Designing a nanobody against a Thiotrichaceae anti-sigma factor antagonist

This site on the anti-sigma factor antagonist from Thiotrichaceae poses a mixed chemical problem. A helix near the end of the chain presents leucines among small residues, with aspartates at one end and a loop bearing an arginine alongside. A binder has to cover the greasy part without stranding those charges away from water or a partner.

The target, possibly one domain of the protein: MQVSTQTQGRFTIATILDTRMDATIAPQLKHSIAQLINEGHNCIILDISAVTFMDSSSLGALVSLLKMLGNRGDLIITGARGIVADLFKLTRMDRVFRMAVDVDTALGASLATA

The starting nanobody: QVQLQESGGGLVQPGGSLRLSCAASGFTFSNDLMSWVRQAPGEGREWVSSIRWDTGRAYYADSVKGRFTIARDNVKNTLYLLMDSLKSDDTAVYYCAKLDLSLHNNKEDVYWGQGTQVTVSS

Folding the sequences together gives this model.
Amino acid sequence: MQVSTQTQGRFTIATILDTRMDATIAPQLKHSIAQLINEGHNCIILDISAVTFMDSSSLGALVSLLKMLGNRGDLIITGARGIVADLFKLTRMDRVFRMAVDVDTALGASLATA
Amino acid sequence: QVQLQESGGGLVQPGGSLRLSCAASGFTFSNDLMSWVRQAPGEGREWVSSIRWDTGRAYYADSVKGRFTIARDNVKNTLYLLMDSLKSDDTAVYYCAKLDLSLHNNKEDVYWGQGTQVTVSS
């Protein structure tokens, strides 16, 4: 699994470079993002625009990360499209996660009161 | 230091139009995400629209899409929000916000203006 990170002020933009987020990478995904949280990066934008497939294992990993953040921060999902976006809607996870079409929209939306 | 001053708010009837301005002083905008955010009485802040200053690419909340237009003027260093087809639900204080997108400095802050009141009522 490959994750690229960059910082924009208080935000950490984590970009998933893999095209598939499934059971084979879910533990590594959870570990990589959990490390950012443990290092104090509590405002995370997860860019999954390169991802063309996602399953329940990866979705469960994202839920675990959101629980780990609790009230201390936020995890914003950006770039979900096609089958991936449909998965969020079908599972109603689009009501659980803050979602935006891209990083710039997420940065703008982050100005809203949570 | 960046100072942001909003203007153009006022009282307008439903269906009416307003143009908000946000003038900057102390800086020339460059690698910035400029935004409009509104807050109705007793409510949290709601994101309205953003524009990436360098490219002019604009983004809108679903609640205003098709009715509001965000625009920039590099020469005047001014951000605009054109509001058409106004509804009572658009009543709020409208804030201009600057988010510096530079990656070099982890000192990036959001700078807020003082706000301008928009009231839509018959």

Numbering runs sequentially along each chain and follows no antibody scheme. The structures and binding changes come from a prediction for each variant, not from measurement.

At the start, the binder's framework residues Val37 and Trp112 join CDR3 Val110 around target Leu111. Binder Leu33 and Leu99 rest against target Leu107, and binder Trp47 covers target Thr105, Gly108 and Ala109. From CDR2, Arg52 forms a salt bridge and Tyr59 a hydrogen bond with target Asp104. At the edges, binder Leu101 meets target Gln8, and binder Arg45 hydrogen-bonds to target Thr113. Each variant is built on and compared with the incumbent, meaning the best design so far.

1. Asn106His leaves predicted binding about the same. This CDR3 asparagine has no stable contact with the target, and histidine only grazes target Arg10, which is probably too little to matter. The starting design remains the incumbent.

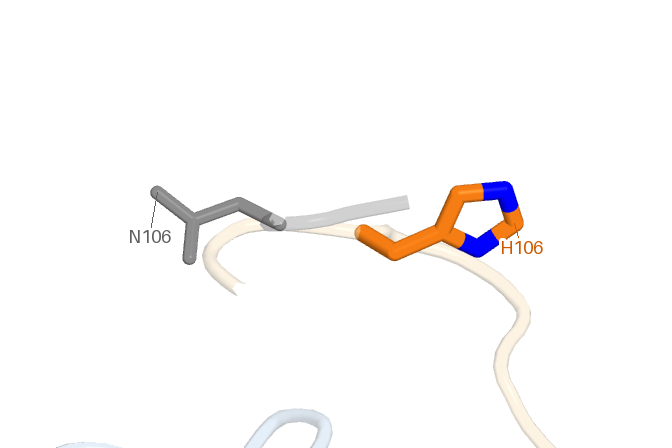
Asn106His with the old binder laid onto the new pose; close-ups show old side chains in gray, new ones in orange and target residues in blue, though none is near enough here. These views use one predicted model apiece and draw its polar contacts as dashes; the discussion ignores those that don't recur across predictions.

2. Ser35Ile/Leu101Thr/Asn106Thr underperforms badly in silico, and no reliable complex emerges. In the incumbent, binder Ser35 lightly touches target Gly108 and Leu111, while binder Leu101 leans on target Gln8. Isoleucine may crowd the helix, and threonine at 101 offers less reach and less nonpolar surface, but the effects cannot be separated.

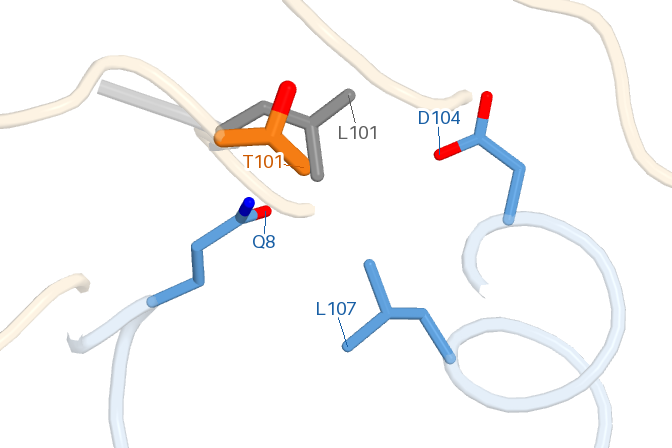
Leu101Thr with target Gln8, Asp104 and Leu107.

3. Asn31Leu comes out ahead in the prediction and becomes the incumbent. Neither side chain at this CDR1 position holds a contact with the target. Elsewhere, binder Leu101 gains packing against target Leu107 as binder Leu99 loses it. The benefit may therefore be indirect, through a shift in how CDR3 sits.

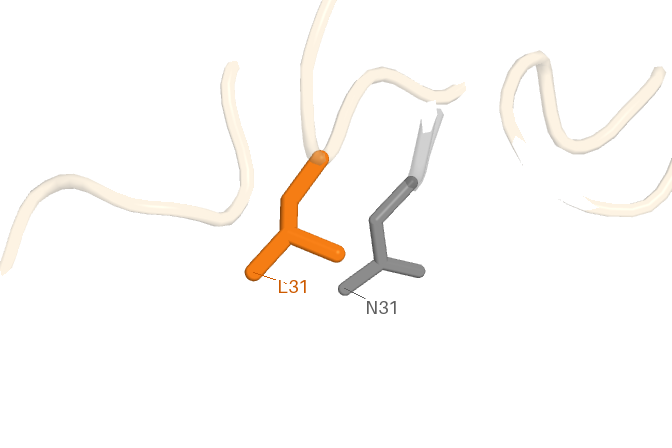
Asn31Leu, with no target residue close enough to draw.

4. Asp54Tyr makes no real difference to predicted binding and is not kept. Trading a charge for an aromatic ring is a big chemical change, but neither residue engages the target from this CDR2 position. Binder Leu99 regains its contact with target Leu107, to no evident advantage.

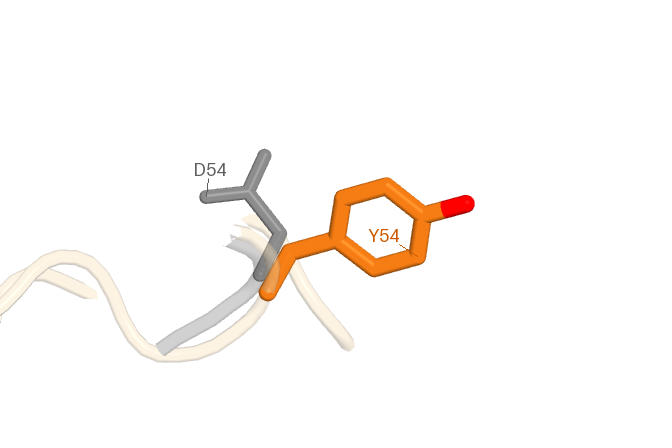
Asp54Tyr, with no target residue within drawing range.

5. His104Asp comes out level with the incumbent in silico and is dropped. The CDR3 histidine brushes target Thr7 and Gly9, whereas aspartate brushes Gly9 and Arg10. A carboxylate could in principle pair with that arginine, but no salt bridge appears.

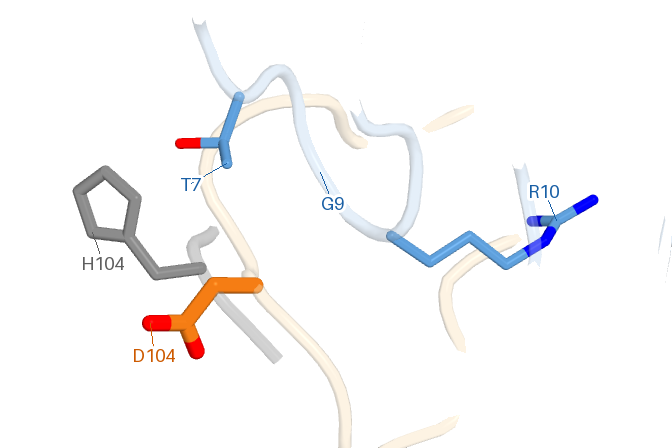
His104Asp beside target Thr7, Gly9 and Arg10.

6. With Arg57Lys/Leu103Pro/Val110Ile, predicted binding is stronger, and all three swaps carry forward. In CDR3, Ile110 keeps valine's contact with target Leu111 and, being one carbon larger, also reaches target Arg10. Pro103 gives up leucine's faint contacts with target Gly9 and Arg10 but may stiffen the loop. CDR2 position 57 has no lasting contact either way. The added packing is a plausible explanation, although it is not tested alone.

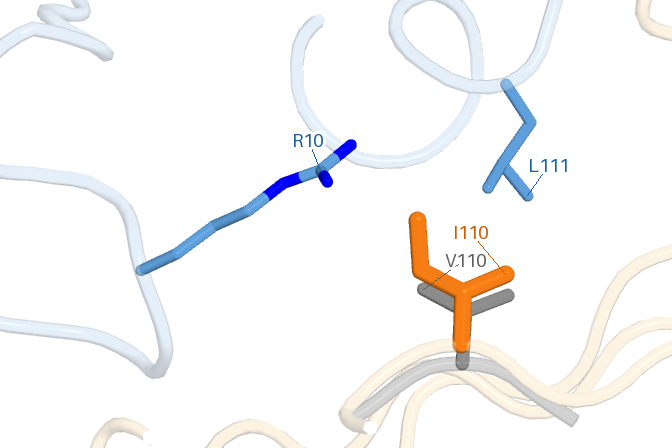
Val110Ile with target Arg10 and Leu111.

7. Asp100Tyr comes out behind in the prediction. The CDR3 aspartate only skims target Gly9, and tyrosine finds no partner, so the cost seems to arise elsewhere. Binder Leu101 and Arg45 lose hydrogen bonds to the backbone of target Gly9 and Leu111, respectively, and the salt bridge to target Arg10 passes from binder Asp109 to Glu108. Asp100 may help hold the loop in shape.

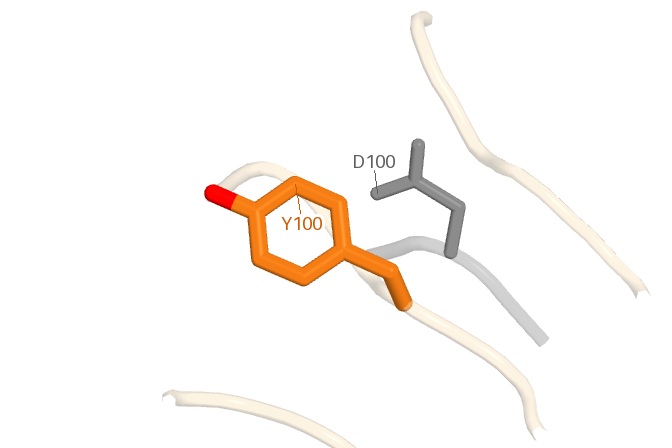
Asp100Tyr, with no target residue near enough to show.

8. Thr28Ile/Phe29Ser/His104Pro outperforms the incumbent in silico and replaces it. Binder His104 has no settled contact by this stage, whereas Pro104 lies against target Gly9. A compact, rigid ring plausibly suits the backbone that glycine leaves exposed. Binder Arg45 also moves its hydrogen bonding from target Leu111 and Thr113 to the backbone of Ala114. The two CDR1 positions make no consistent contact before or after, though they could contribute indirectly.

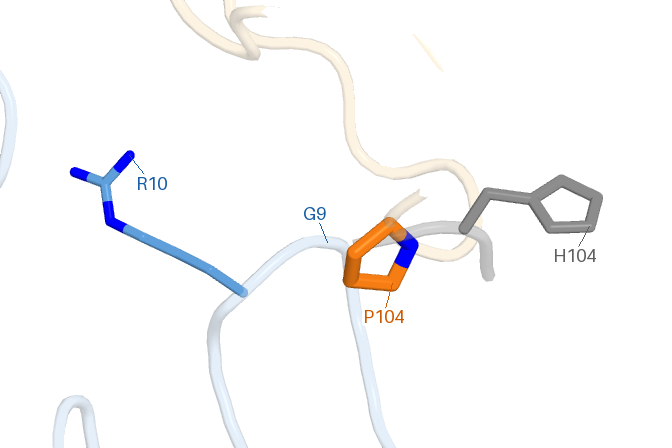
His104Pro beside target Gly9 and Arg10.

9. Predicted binding is far weaker for Arg52Tyr/Leu101Ser/Pro104Gln. The variant cannot be placed with confidence, so only the old contacts offer clues. Binder Arg52 hydrogen-bonds to target Gln8 and pairs with target Asp104, a charge pairing that tyrosine cannot supply. Serine is probably too small to replace binder Leu101 against target Gln8 and Leu107, and glutamine removes the proline ring from beside target Gly9.

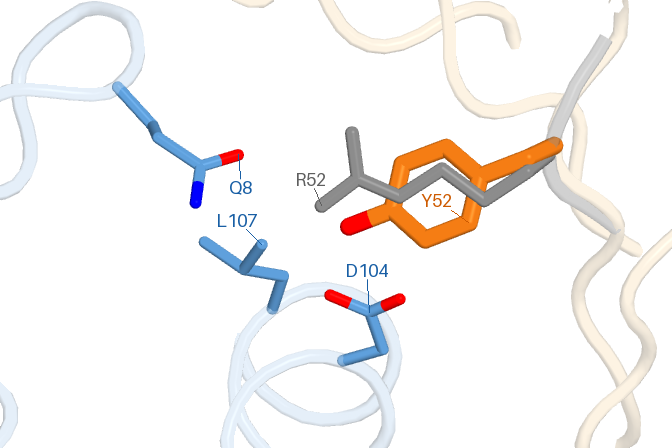
Arg52Tyr, with the variant laid onto the earlier design's pose, near target Gln8, Asp104 and Leu107.

10. Asp109Tyr underperforms in silico. The CDR3 aspartate forms a salt bridge with target Arg10, while tyrosine simply lies against it. Binder Leu99 picks up a contact with target Phe11, but that does not make up the difference. Because this swap comes alone, it is good evidence that the model prefers charge pairing to aromatic packing here.

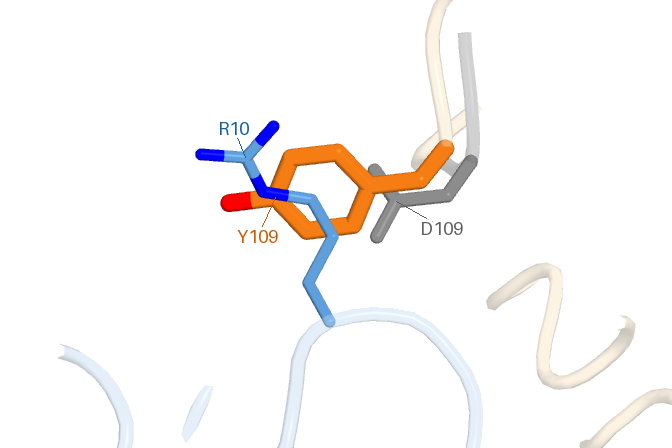
Asp109Tyr next to target Arg10.

11. Tyr59Glu/Ser102His/Asp109Glu falls far behind in the prediction and gives no trustworthy arrangement. Binder Tyr59 both touches and hydrogen-bonds to target Asp104, so glutamate there would likely set like charges together. Histidine adds bulk where binder Ser102 just reaches target Gly9. Glutamate at 109 preserves the charge facing target Arg10 but may alter the geometry. Repulsion is a reasonable suspect, though it is not isolated.

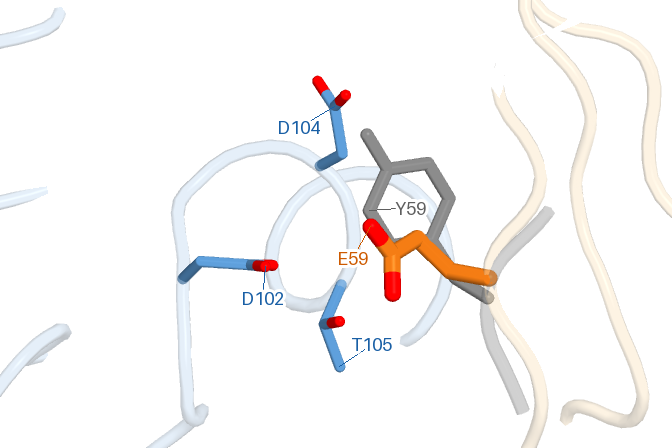
Tyr59Glu with target Asp102, Asp104 and Thr105.

12. For Leu101Gly/Pro104His/Asp109Asn, predicted binding is weaker. Glycine loses leucine's packing on target Gln8 and Leu107 and its backbone hydrogen bond with target Gly9, leaving faint contact with Thr7 and Gln8. Histidine gives up proline's contact with Gly9, and asparagine trades the Arg10 salt bridge for packing and a hydrogen bond at Gly9. Binder Leu31 and Leu99 gain backbone hydrogen bonds to target Gln8, and binder Arg52 gains packing on target Asp104, apparently without fully compensating.

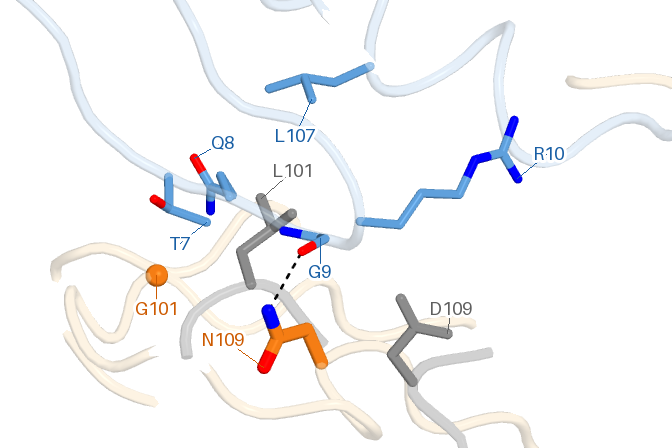
Leu101Gly and Asp109Asn with target Thr7, Gln8, Gly9, Arg10 and Leu107.

13. Ser35Ile/Tyr59Arg/Ser102Val underperforms by a wide margin in silico. The new contacts look attractive: binder Ile35 presses on target Gly108 and Leu111, and Arg59 forms a salt bridge with target Asp102. Val102, like serine, only grazes target Gly9. However, the tyrosine's hold on target Asp104 is gone, binder Val37 leaves target Leu111, and binder Arg45 shifts from target Ala112 and Ala114 back to Leu111 and Thr113. The added contacts may be displacing more useful ones.

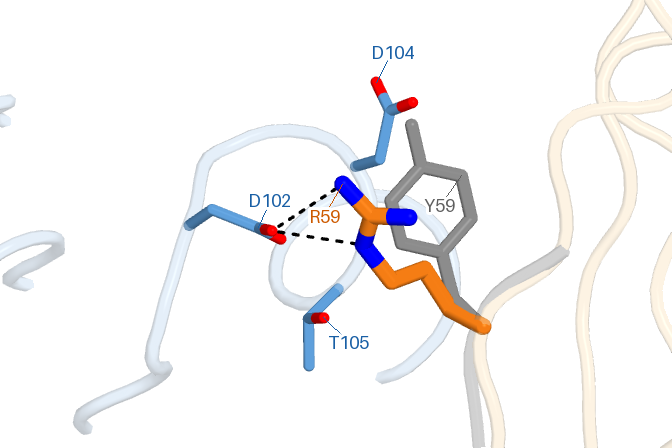
Tyr59Arg with target Asp102, Asp104 and Thr105.

14. Tyr59Arg/Leu101Met/Ser102Gln gives much weaker predicted binding. Binder Arg59 again pairs with target Asp102 and now touches Asp104, but without tyrosine's hydrogen bond. Met101 keeps the contacts with target Gln8 and Gly9 yet loses Leu107, and Gln102 lacks serine's light touch on Gly9. Binder Asp109 gains a hydrogen bond to the backbone of target Arg10. Together with variant 13, this suggests that a complementary charge is no substitute for Tyr59, although both variants also alter Ser102.

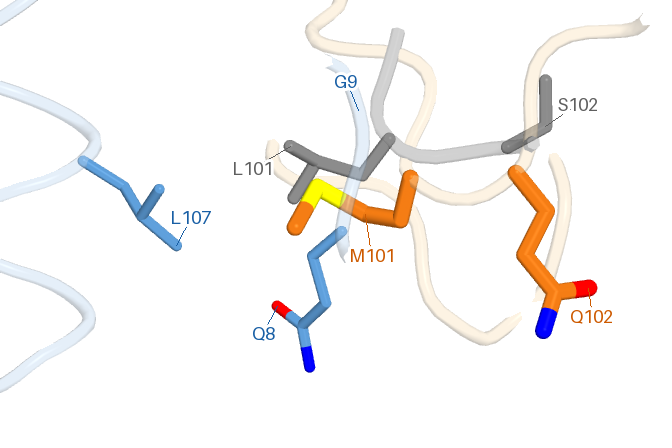
Leu101Met and Ser102Gln with target Gln8, Gly9 and Leu107.

15. Arg52Ser/Asp109Glu/Ile110Glu comes out far behind in the prediction, with no dependable structure to inspect. Serine lacks the length and charge that binder Arg52 uses at target Gln8 and Asp104. Glutamate at 110 puts a charge where isoleucine covers target Leu111, and burying a carboxylate against leucine is generally costly. The longer acid at 109 may also fit target Arg10 less well.

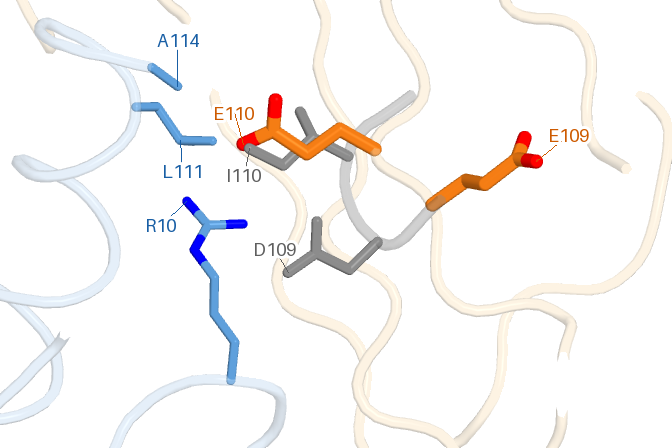
Ile110Glu and Asp109Glu, with the variant laid onto the earlier design's pose, near target Arg10, Leu111 and Ala114.

16. Predicted binding drops sharply with Leu33Thr/Ser35Asn/Leu101Gln, and the binder's placement becomes uncertain. In the incumbent, CDR1 Leu33 and CDR3 Leu101 both cover target Leu107, while Ser35 sits at the edge of target Leu111. Making both leucines polar and enlarging the serine probably spoils the match to this hydrophobic face.

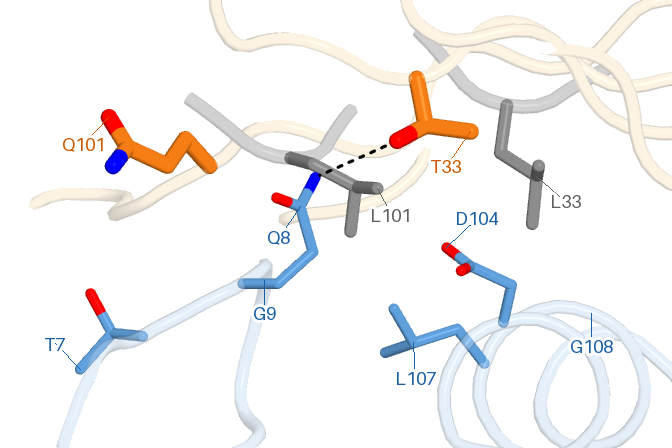
Leu101Gln and Leu33Thr with target residues including Gln8, Gly9, Leu107 and Gly108.

17. Ser35Phe/Tyr59His/Pro104Asp heavily underperforms in silico and yields no convincing complex. Phenylalanine may not fit where serine sits beside target Leu111. Histidine is shorter than tyrosine and may miss target Asp104, while aspartate removes the proline that rests on target Gly9. Any of the three could contribute.

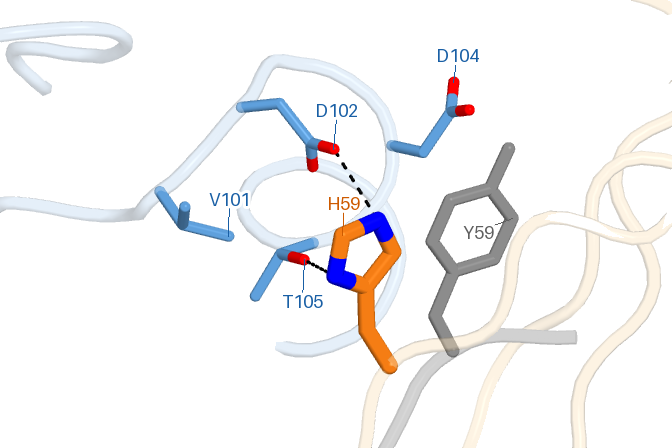
Tyr59His with target Val101, Asp102, Asp104 and Thr105.

18. Ala97Leu makes predicted binding far weaker, leaving no clear bound arrangement. Alanine, at the base of CDR3, only just touches target Leu111, which binder Val37, Ile110 and Trp112 already surround. The likely reading is that a larger side chain takes up room that the target's leucine needs, or disturbs the binder's own packing.

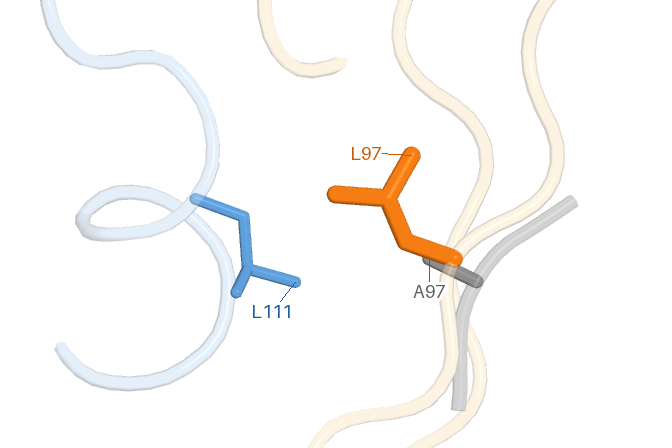
Ala97Leu beside target Leu111.

The best design overall is variant 8, which carries Thr28Ile/Phe29Ser/Asn31Leu/Arg57Lys/Leu103Pro/His104Pro/Val110Ile. It comes out far ahead of the start in the prediction, and its modelled interface is moderately confident.

Its sequence: QVQLQESGGGLVQPGGSLRLSCAASGFISSLDLMSWVRQAPGEGREWVSSIRWDTGKAYYADSVKGRFTIARDNVKNTLYLLMDSLKSDDTAVYYCAKLDLSPPNNKEDIYWGQGTQVTVSS

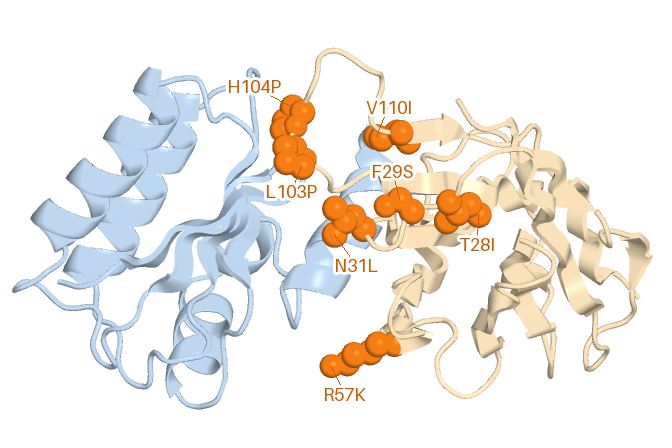
The whole final complex, with the target in pale blue, the binder in pale orange and side chains that differ from the start as orange spheres.

For this target, the predictions favor a close hydrophobic fit over the helix. Binder Leu33, Leu99 and Leu101 cover target Leu107, binder Val37, Ile110 and Trp112 surround target Leu111, and binder Trp47 lies across the small residues alongside. Small side chains appear to suit binder positions 97 and 35. The evidence at 97 comes from a single swap, whereas position 35 only ever changes along with others.

Around that core, the predictions favor specific polar partners: binder Arg52 and Tyr59 for target Asp104, and binder Asp109 for target Arg10. Of these, only Asp109 is tested alone. The preferred CDR3 has prolines at 103 and 104, keeps Asp100, and bonds to target Gly9 through the backbone of Leu101. Leucine is also favored at binder position 31, despite making no direct contact in the best design.

The changes to avoid, on this computed evidence, are added bulk at binder positions 35 and 97, polar or charged replacements over the target's leucines, and giving up the established pairings with target Asp104 and Arg10. The predicted gains come with swaps at the rim or away from the target, together with one conservative enlargement beside target Leu111.